User: What surface of FlgD, the basal-body rod modification protein from Gammaproteobacteria, does this minibinder cover?

Target: MELSATTTAATNQVSSQAARDSALSEDPSQSLDQTDFLKLMIAQVKNQDPFEPMDNGEFIGQMAQFSSVDGIKKMSTNLDEMAKSFQQGQGLQAATLVGRQVIAPTSAAILTAGQPVIGQVDLPGSTSSLVVEVKDAYGSVVRTMDLGIQKKGVVPFSWDGKNSEGVMQPDGSYYTAVKGNLSDKEGESTLSTEMAITVASVAVGSGTAEPQLFLKDGTKIGLSDVKQIN

Starting binder: SLEKYEEIKKKLLPDIGIIAGELIKRIEDLIKSKSPESSIKAYQISLALIIFLKAAVDELLEVEEAEQREKIREAAKR

This is the structural model for those sequences.
């Protein structure tokens, strides 16, 4: 009992500190340290020597051998503290995204002078005609881009900020609409887009909620919705 | 009466092991990729694993506490 409590407390403190240090790192060598931290956490959850690992069946068998309410309570408390440490680490990971572009499931686009608007569509099937429309806040089409014949898969697109007459449009919020004729459907289909958009701020989740990213267009996505970090 | 607690534990523990093992394998696979995106996902799945284990341990704790109360009650009859 006392050995389990001491080990649990030391493990919890190490896990908390390592998670904070790893989440603040921008160095690739610190990414390797994050990997080592995750491996150590898994070994501690499995209650195994990292040099002599047991399989998952042995871990579950050891849980079945708990014969003390006090031991189970200490495990419950330790798991609570590990959860809080990981939530804090996720929050710090999300905080490093402020000011960076991420690929997110949105049609919103922000035009900033000198920056192309970048997006993509994940086609569920081939199309003979794929068209990207860029619309202003009032729904008027300011640019149409004909991407032609496309195969199933991810199709990237980019808008230079100019309308069909080559005139640079004002900085601000725009929207993309992607349309295509899919081989198994009659008529044009409207397709979902993913856009490169800058993270304006982050809110740390409470309880089990994941961190939320507030994008420059005013929309909000969860950290798990991020497909790519630029 | 104490036999019912053993039956409850016999039903809980195998399911806990299967789910935990699947999550651990997913975390281990993500660690191999070493990308920032995989690190974020590995942290997310690790949190899900810890929350799952917490809920499972709390359920086991309720069963063990009920069994302990029953044992004390039976001992007091002597």
């Amino acid at each position: 009992m006392e050995l389990s409590a001491t080990t649990t407390a030391a493990t919890n403190q190490v896990s908390s500190q390592a998670a904070r240090d790893s989440a603040l790192s921008e160095d690739p060598s610190q990414s390797l340290d994050q990997t080592d931290f995750l491996k150590l956490m898994i070994a501690q959850v499995k209650n195994q020597d990292p040099f002599e690992p047991m399989d998952n069946g042995e871990f579950i068998g050891q849980m079945a051998q708990f014969s003390s309410v006090d031991g189970i309570k200490k495990m419950s408390t330790n798991l609570d503290e590990m959860a809080k440490s990981f939530q804090q680490g996720q929050g710090l990971q999300a905080a490093t995204l402020v000011g960076r572009q991420v690929i997110a499931p949105t049609s919103a686009a922000i035009l900033t002078a000198g920056q192309p608007v970048i997006g993509q569509v994940d086609l569920p099937g081939s199309t003979s005609s794929l068209v990207v429309e860029v619309k202003d806040a009032y729904g008027s089409v300011v640019r149409t881009m004909d991407l032609g014949i496309q195969k199933k898969g991810v199709v990237p697109f980019s808008w230079d900020g100019k309308n069909s007459e080559g005139v640079m449009q004002p900085d601000g919020s725009y929207y993309t609409a992607v349309k295509g004729n899919l081989s198994d459907k009659e008529g044009e289909s409207t397709l979902s887009t993913e856009m490169a958009i800058t993270v304006a701020s982050v809110a740390v989740g409470s309880g089990t909620a994941e961190p939320q990213l507030f994008l420059k267009d005013g929309t909000k996505i969860g950290l798990s919705d991020v497909k790519q970090i630029n | 009466s104490l036999e019912k607690y053993e039956e409850i534990k016999k039903k809980l523990l195998p399911d806990i092991g299967i789910i935990a093992g699947e999550l651990i394998k997913r975390i281990e696979d993500l660690i191999k990729s070493k990308s920032p995106e995989s690190s974020i996902k590995a942290y997310q799945i690790s949190l899900a694993l810890i929350i799952f284990l917490k809920a499972a341990v709390d359920e086991l704790l309720e069963v063990e506490e009920a069994e302990q109360r029953e044992k004390i009650r039976e001992a007091a009859k002597r």

Reply: A largely helical one. The binder's first helix lies against target L38, I42, K46 and A64. Its second follows the target from V69 to Q93 and reaches L223 and I229 near the C-terminus. All structures and binding effects here are computed from models, not measured.

User: How does the binder variant K54H+L61F affect the favourability of binding?

Reply: Predicted favourability falls sharply. In the second helix, K54 forms a salt bridge with target D80 and a hydrogen bond with S76, while L61 rests on target I72 and K73. The variant finds no reliable pose. Shorter, mostly neutral histidine probably cannot replace lysine, and phenylalanine may crowd its site.

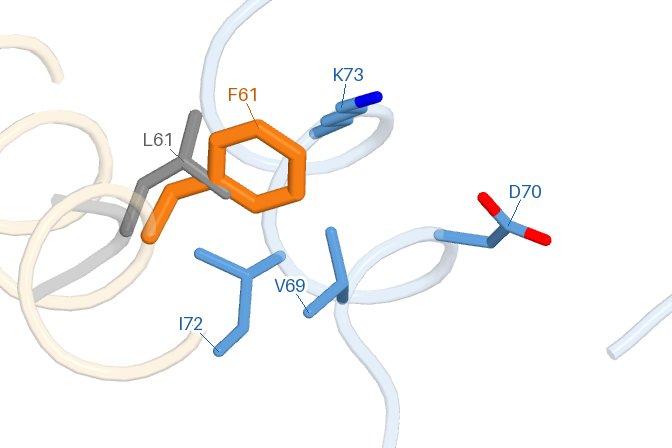
L61F overlaid on the earlier pose near target V69, I72 and K73, with the old side chain gray, the new orange and target residues blue. Dashes in these pictures mark polar contacts in a single prediction; the text follows the consensus of the predictions, so the two can differ.

User: Is I40V+Y43I enhancing, neutral or detrimental for affinity?

Reply: Strongly detrimental, by prediction. Binder I40 touches target L223, and Y43 spreads across target F37, L38, F86 and Q93. The variant has no dependable placement, perhaps because both smaller side chains fall short of those surfaces.

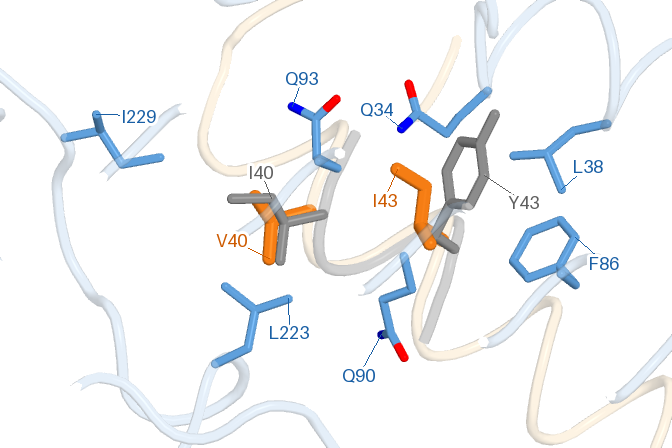
I40V+Y43I near target L38, F86, Q93 and L223.

User: Does P36E+I51R improve binding?

Reply: Yes, it is a predicted improvement and becomes the current lead. Binder P36 only grazes target I229, whereas glutamate lies against it and forms a salt bridge with R100. Arginine keeps I51's contact with target T208 and adds hydrogen bonds to its backbone and to Q87. Both sites offer polar partners, so either mutation could be responsible.

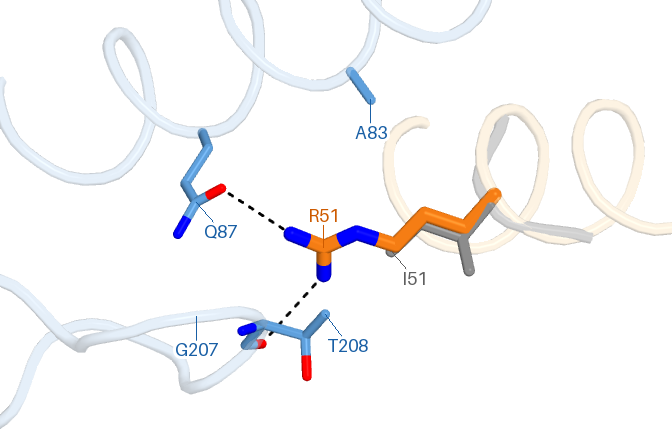
I51R near target A83, Q87, G207 and T208.

User: So if I introduce I40L+I50T, does binding go down?

Reply: Yes, predicted binding drops steeply. L40 keeps target L223 and adds Q93. Binder I50 sits among target L79, M82, A83 and F86, and threonine loses F86. The pose shifts, breaking binder E28's salt bridge with target K46. A small polar side chain probably suits that greasy patch poorly.

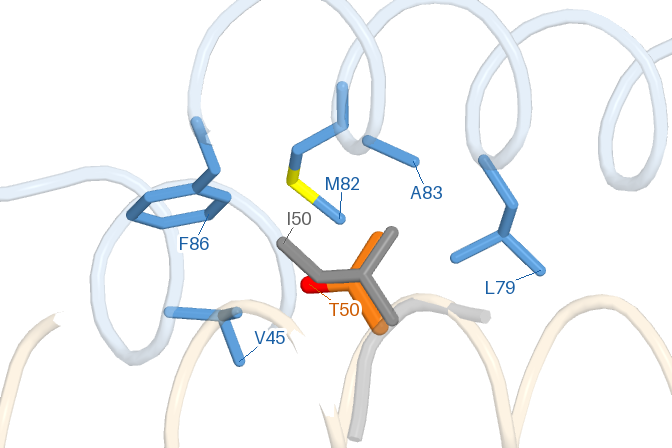
I50T near target L79, M82, A83 and F86.

User: What does I27M+E36P do to favourability?

Reply: It goes down in the prediction. In the binder's first helix, position 27 trades target I42 for F86. Restoring proline at 36 removes the salt bridge to target R100, and binder E28 loses target K46 as the pose moves. Those lost charge pairs may contribute.

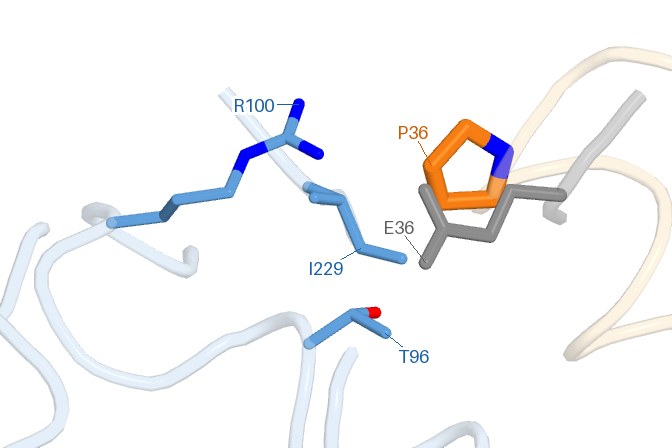
E36P near target T96, R100 and I229.

User: How would you classify E36D+Y43D?

Reply: As highly detrimental to predicted affinity. D36 still pairs with target R100 but loses I229. D43 pairs with target K46 and hydrogen-bonds to Q93 in a shifted pose, giving up tyrosine's packing on L38 and F86. The new polar contacts seem poor compensation for a ring.

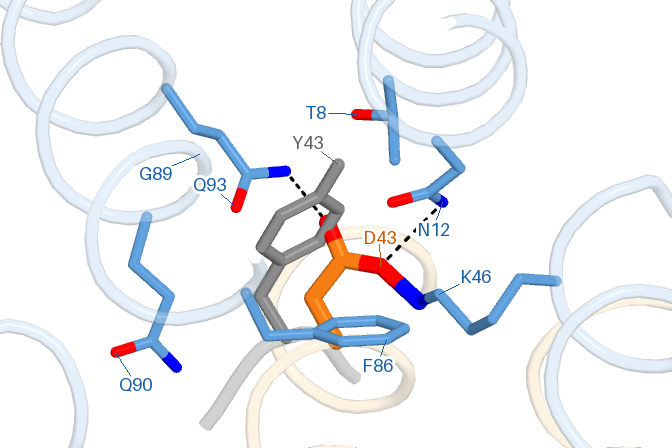
Y43D near target K46, F86 and Q93.

User: Is I27R+I40Y an improvement?

Reply: No, a large predicted regression. Y40 exchanges target L223 for Q93, T96, L97 and I229, while R27 loses target I42 and finds no stable partner. Binder L13 and E28 also lose their contacts. The added bulk or charge may be displacing the first helix.

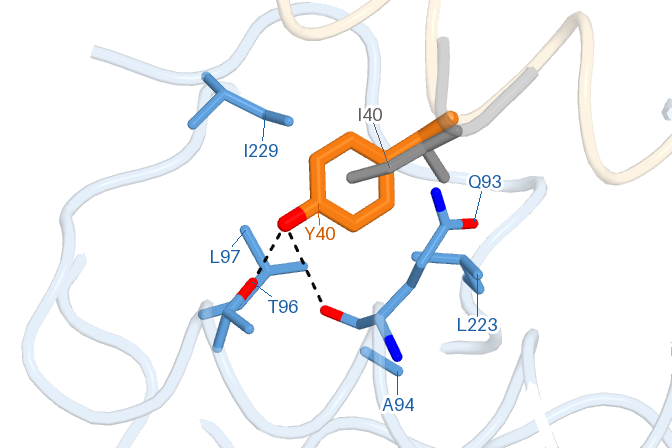
I40Y near target Q93, T96, L97 and L223, with the old binder overlaid on the new pose.

User: If I make A20D+E36G, does binding drop?

Reply: Yes, drastically in the model, with no trustworthy pose. Glycine removes the side chain that pairs with target R100 and may loosen the second helix. Binder A20, in the first helix, has no lasting target contact, so any harm from aspartate could be indirect.

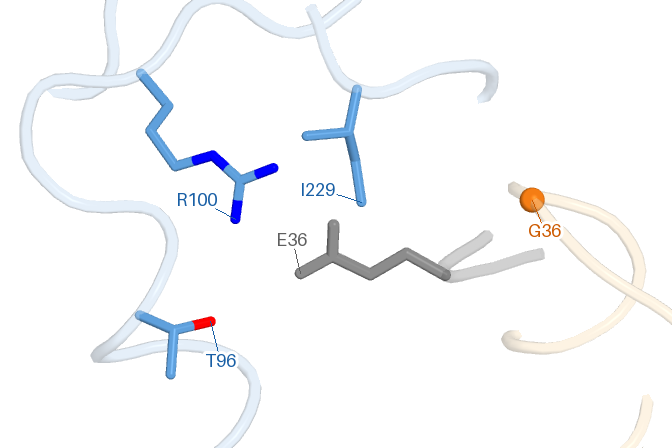
E36G overlaid on the earlier pose near target T96, R100 and I229.

User: How does favourability respond to E37A+L47K?

Reply: It is predicted to fall a long way. Binder E37 touches target Q228 and hydrogen-bonds to the I229 backbone, and L47 nestles against target A83, F86 and Q87. No convincing complex emerges. Alanine cannot make that side-chain bond, and lysine probably puts a charge into nonpolar packing.

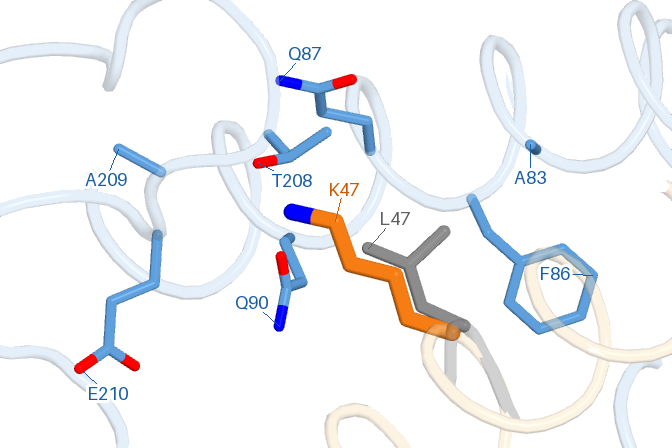
L47K overlaid on the earlier pose near target A83, F86 and Q87.

User: Would you call I50A+K54E enhancing, neutral or detrimental?

Reply: Severely detrimental, as predicted, and the pose is uncertain. Alanine would leave a gap where I50 meets target L79, M82 and F86. Glutamate would face target D80 with a like charge, replacing a salt bridge with repulsion. Either could explain the loss.

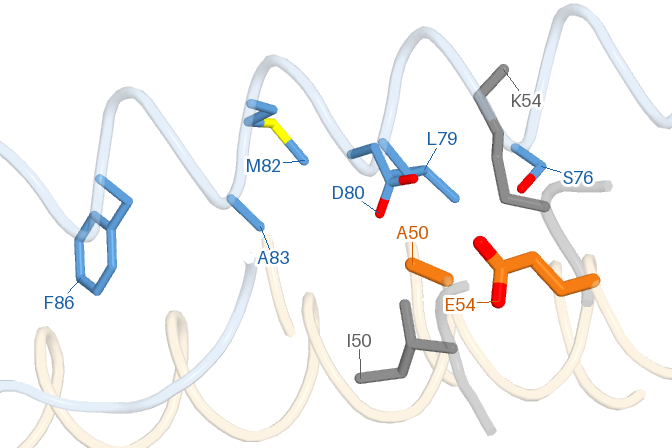
I50A+K54E near target L79, D80, M82 and F86.

User: Does A42L+L60F represent an improvement?

Reply: No, predicted binding is much worse. Binder A42 just brushes target L38, and leucine makes no consistent contact. Binder position 60 leaves target I72 for M63. The pose moves, and binder I27 and E28 come off target I42, suggesting that the extra bulk disturbs the fit.

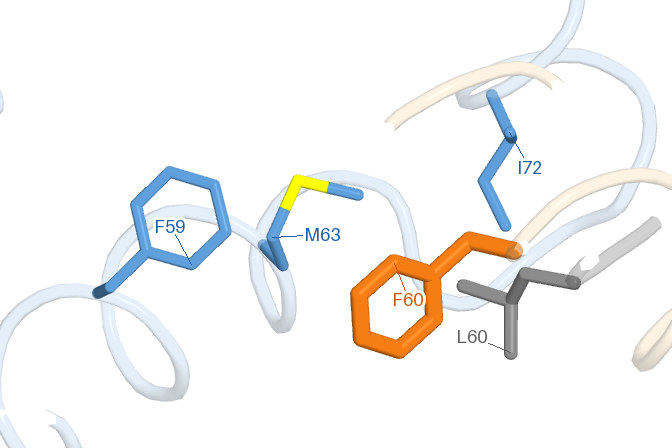
L60F near target F59, M63 and I72.

User: And with E28L+Y43L, does binding go down?

Reply: Yes, it is expected to drop. L28 loses glutamate's contacts with target I42 and K46. L43 keeps target F86, G89 and Q93 and adds Q90, but loses Q34 and L38. The binder adopts a different pose, so the loss is hard to assign to either site.

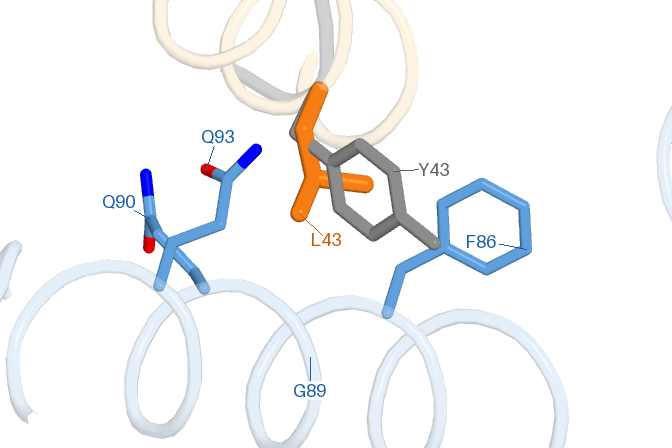
Y43L near target F86, G89, Q90 and Q93, with the old binder overlaid on the new pose.

User: How is favourability affected by L47W+V57Y?

Reply: The computed value plunges, and no pose is credible. Binder L47 fits against target A83 and F86, and V57 against target M63, M75, S76 and L79. Large rings probably overfill one or both sites.

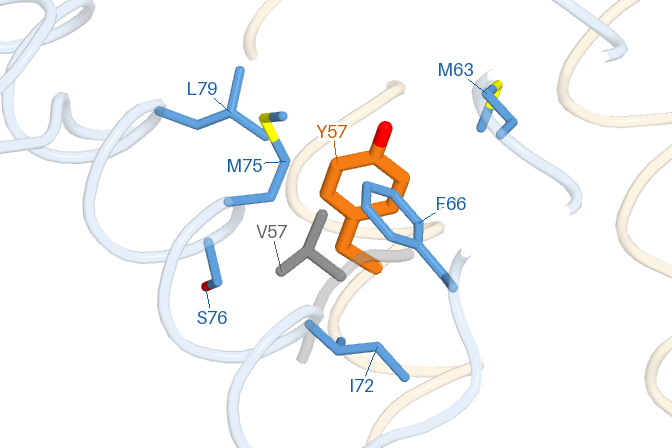
V57Y near target M63, M75, S76 and L79.

User: Which class does I24L+E65Q fall into?

Reply: Detrimental, according to the prediction. Binder position 24 moves from target K46 to V45. Q65 still touches target V69, but without a charge it loses the salt bridge to K73. The shifted pose also separates binder E28 from target K46, so these mild substitutions may have wider costs.

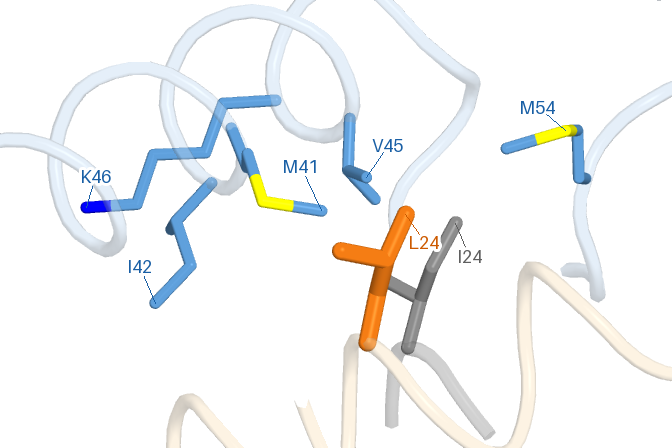
I24L near target I42, V45 and K46.

User: Does E37L+K41R bind better?

Reply: Yes, in the prediction, and it becomes the current lead. L37 gives up the hydrogen bond to target I229 but packs against K227 and I229. Binder K41 has no regular partner, whereas arginine hydrogen-bonds to the backbone of target L223, S224 and V226. Its guanidinium group suits backbone carbonyls, though leucine may share the credit.

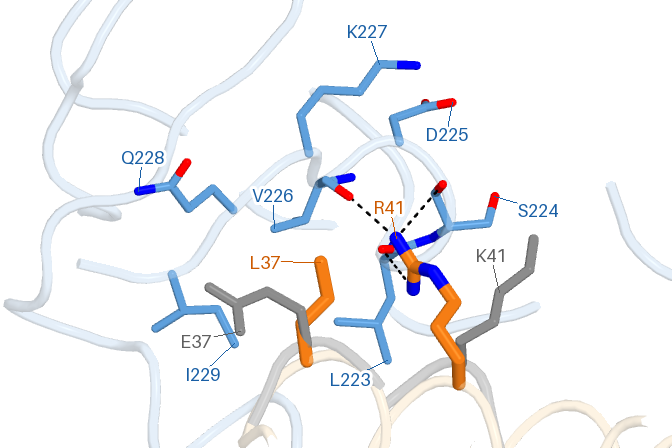
E37L+K41R near the target stretch from L223 to I229.

User: So if I add I24V+R41Y, does binding fall?

Reply: Yes, heavily in the model. Shorter V24 loses target K46. Y41 still touches target S224 and bonds to the V226 backbone, but the hydrogen bonds to L223 and S224 disappear as the pose shifts. A single hydroxyl probably cannot stand in for arginine here.

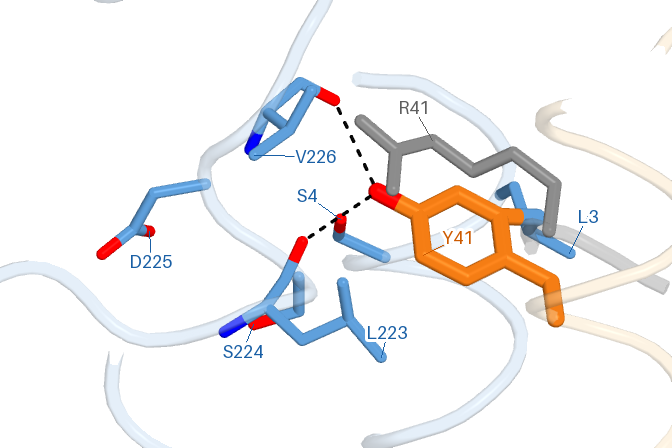
R41Y near target L223, S224 and V226.

User: What happens to favourability with I31N+Q44Y?

Reply: A large decrease is predicted. Binder Q44 touches target L223 and hydrogen-bonds to E210, while tyrosine reaches Q90 and the T208 to P211 stretch. But N31 loses isoleucine's packing on target T35, L38 and K39, and the pose shifts. Lost nonpolar packing may outweigh the new contacts, or the ring may force the move.

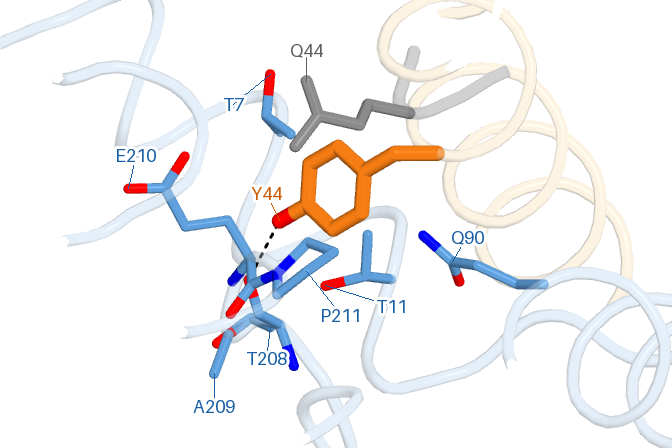
Q44Y near target Q90, T208, E210 and P211.

User: Is P14A+V57A enhancing, neutral or detrimental?

Reply: Enhancing, by prediction, so it becomes the current lead. Binder P14 skims target I60, and alanine makes no persistent contact. A57 keeps target S76 but loses M75 and L79, and the pose shifts. The contacts do not explain the gain. Removing proline may steady the first helix, or a smaller residue at 57 may let the second settle.

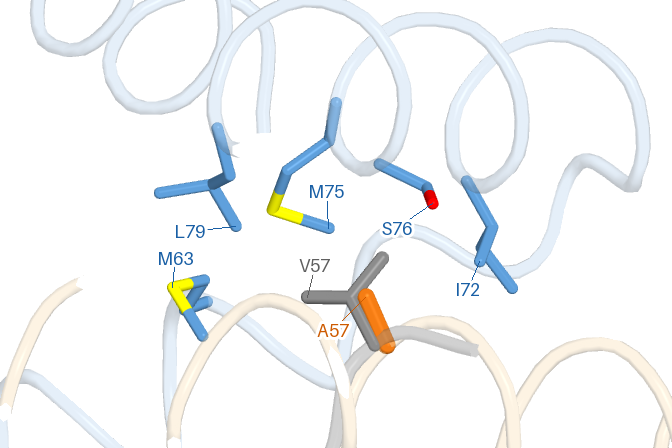
V57A near target M75, S76 and L79.

User: Which design is best overall?

Reply: That one, carrying P14A+P36E+E37L+K41R+I51R+V57A. It is predicted to bind far better than the start, with a confidently modelled interface.

Final binder: SLEKYEEIKKKLLADIGIIAGELIKRIEDLIKSKSELSSIRAYQISLALIRFLKAAADELLEVEEAEQREKIREAAKR

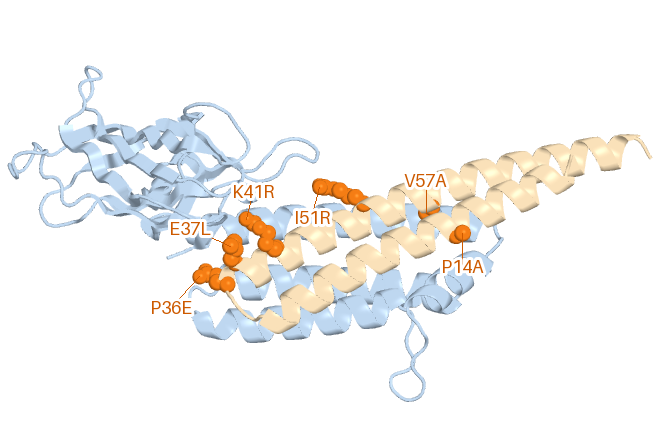
The final complex, with the target pale blue, the binder pale orange and side chains that differ from the start as orange spheres.

User: What does this target want from a binder?

Reply: The predictions favor a nonpolar core with polar anchors around it, though the mutations come in pairs, so individual roles are inferred. Binder Y43, L47 and I50 cover the target surface around F86, with a ring at 43 and medium aliphatic side chains at the others. Binder I24, I27 and I31 hold target L38 and I42, I40 meets target L223, and L60 and L61 meet target I72.

Around that core, the predictions favor glutamate at binder 28 and 36 for target K46 and R100, and lysine at 54 near target S76 and D80. They also favor arginine at 41 for the target backbone from L223 to V226, and at 51 for target Q87 and T208. The best design has leucine at 37 and alanine at 14 and 57.

They disfavor shrinking the core or making it polar, placing an acid opposite target D80, and adding large rings at binder 47, 57, 60 or 61. Extra local contacts are a poor guide when the pose shifts and the first helix loses its hold on target I42 and K46.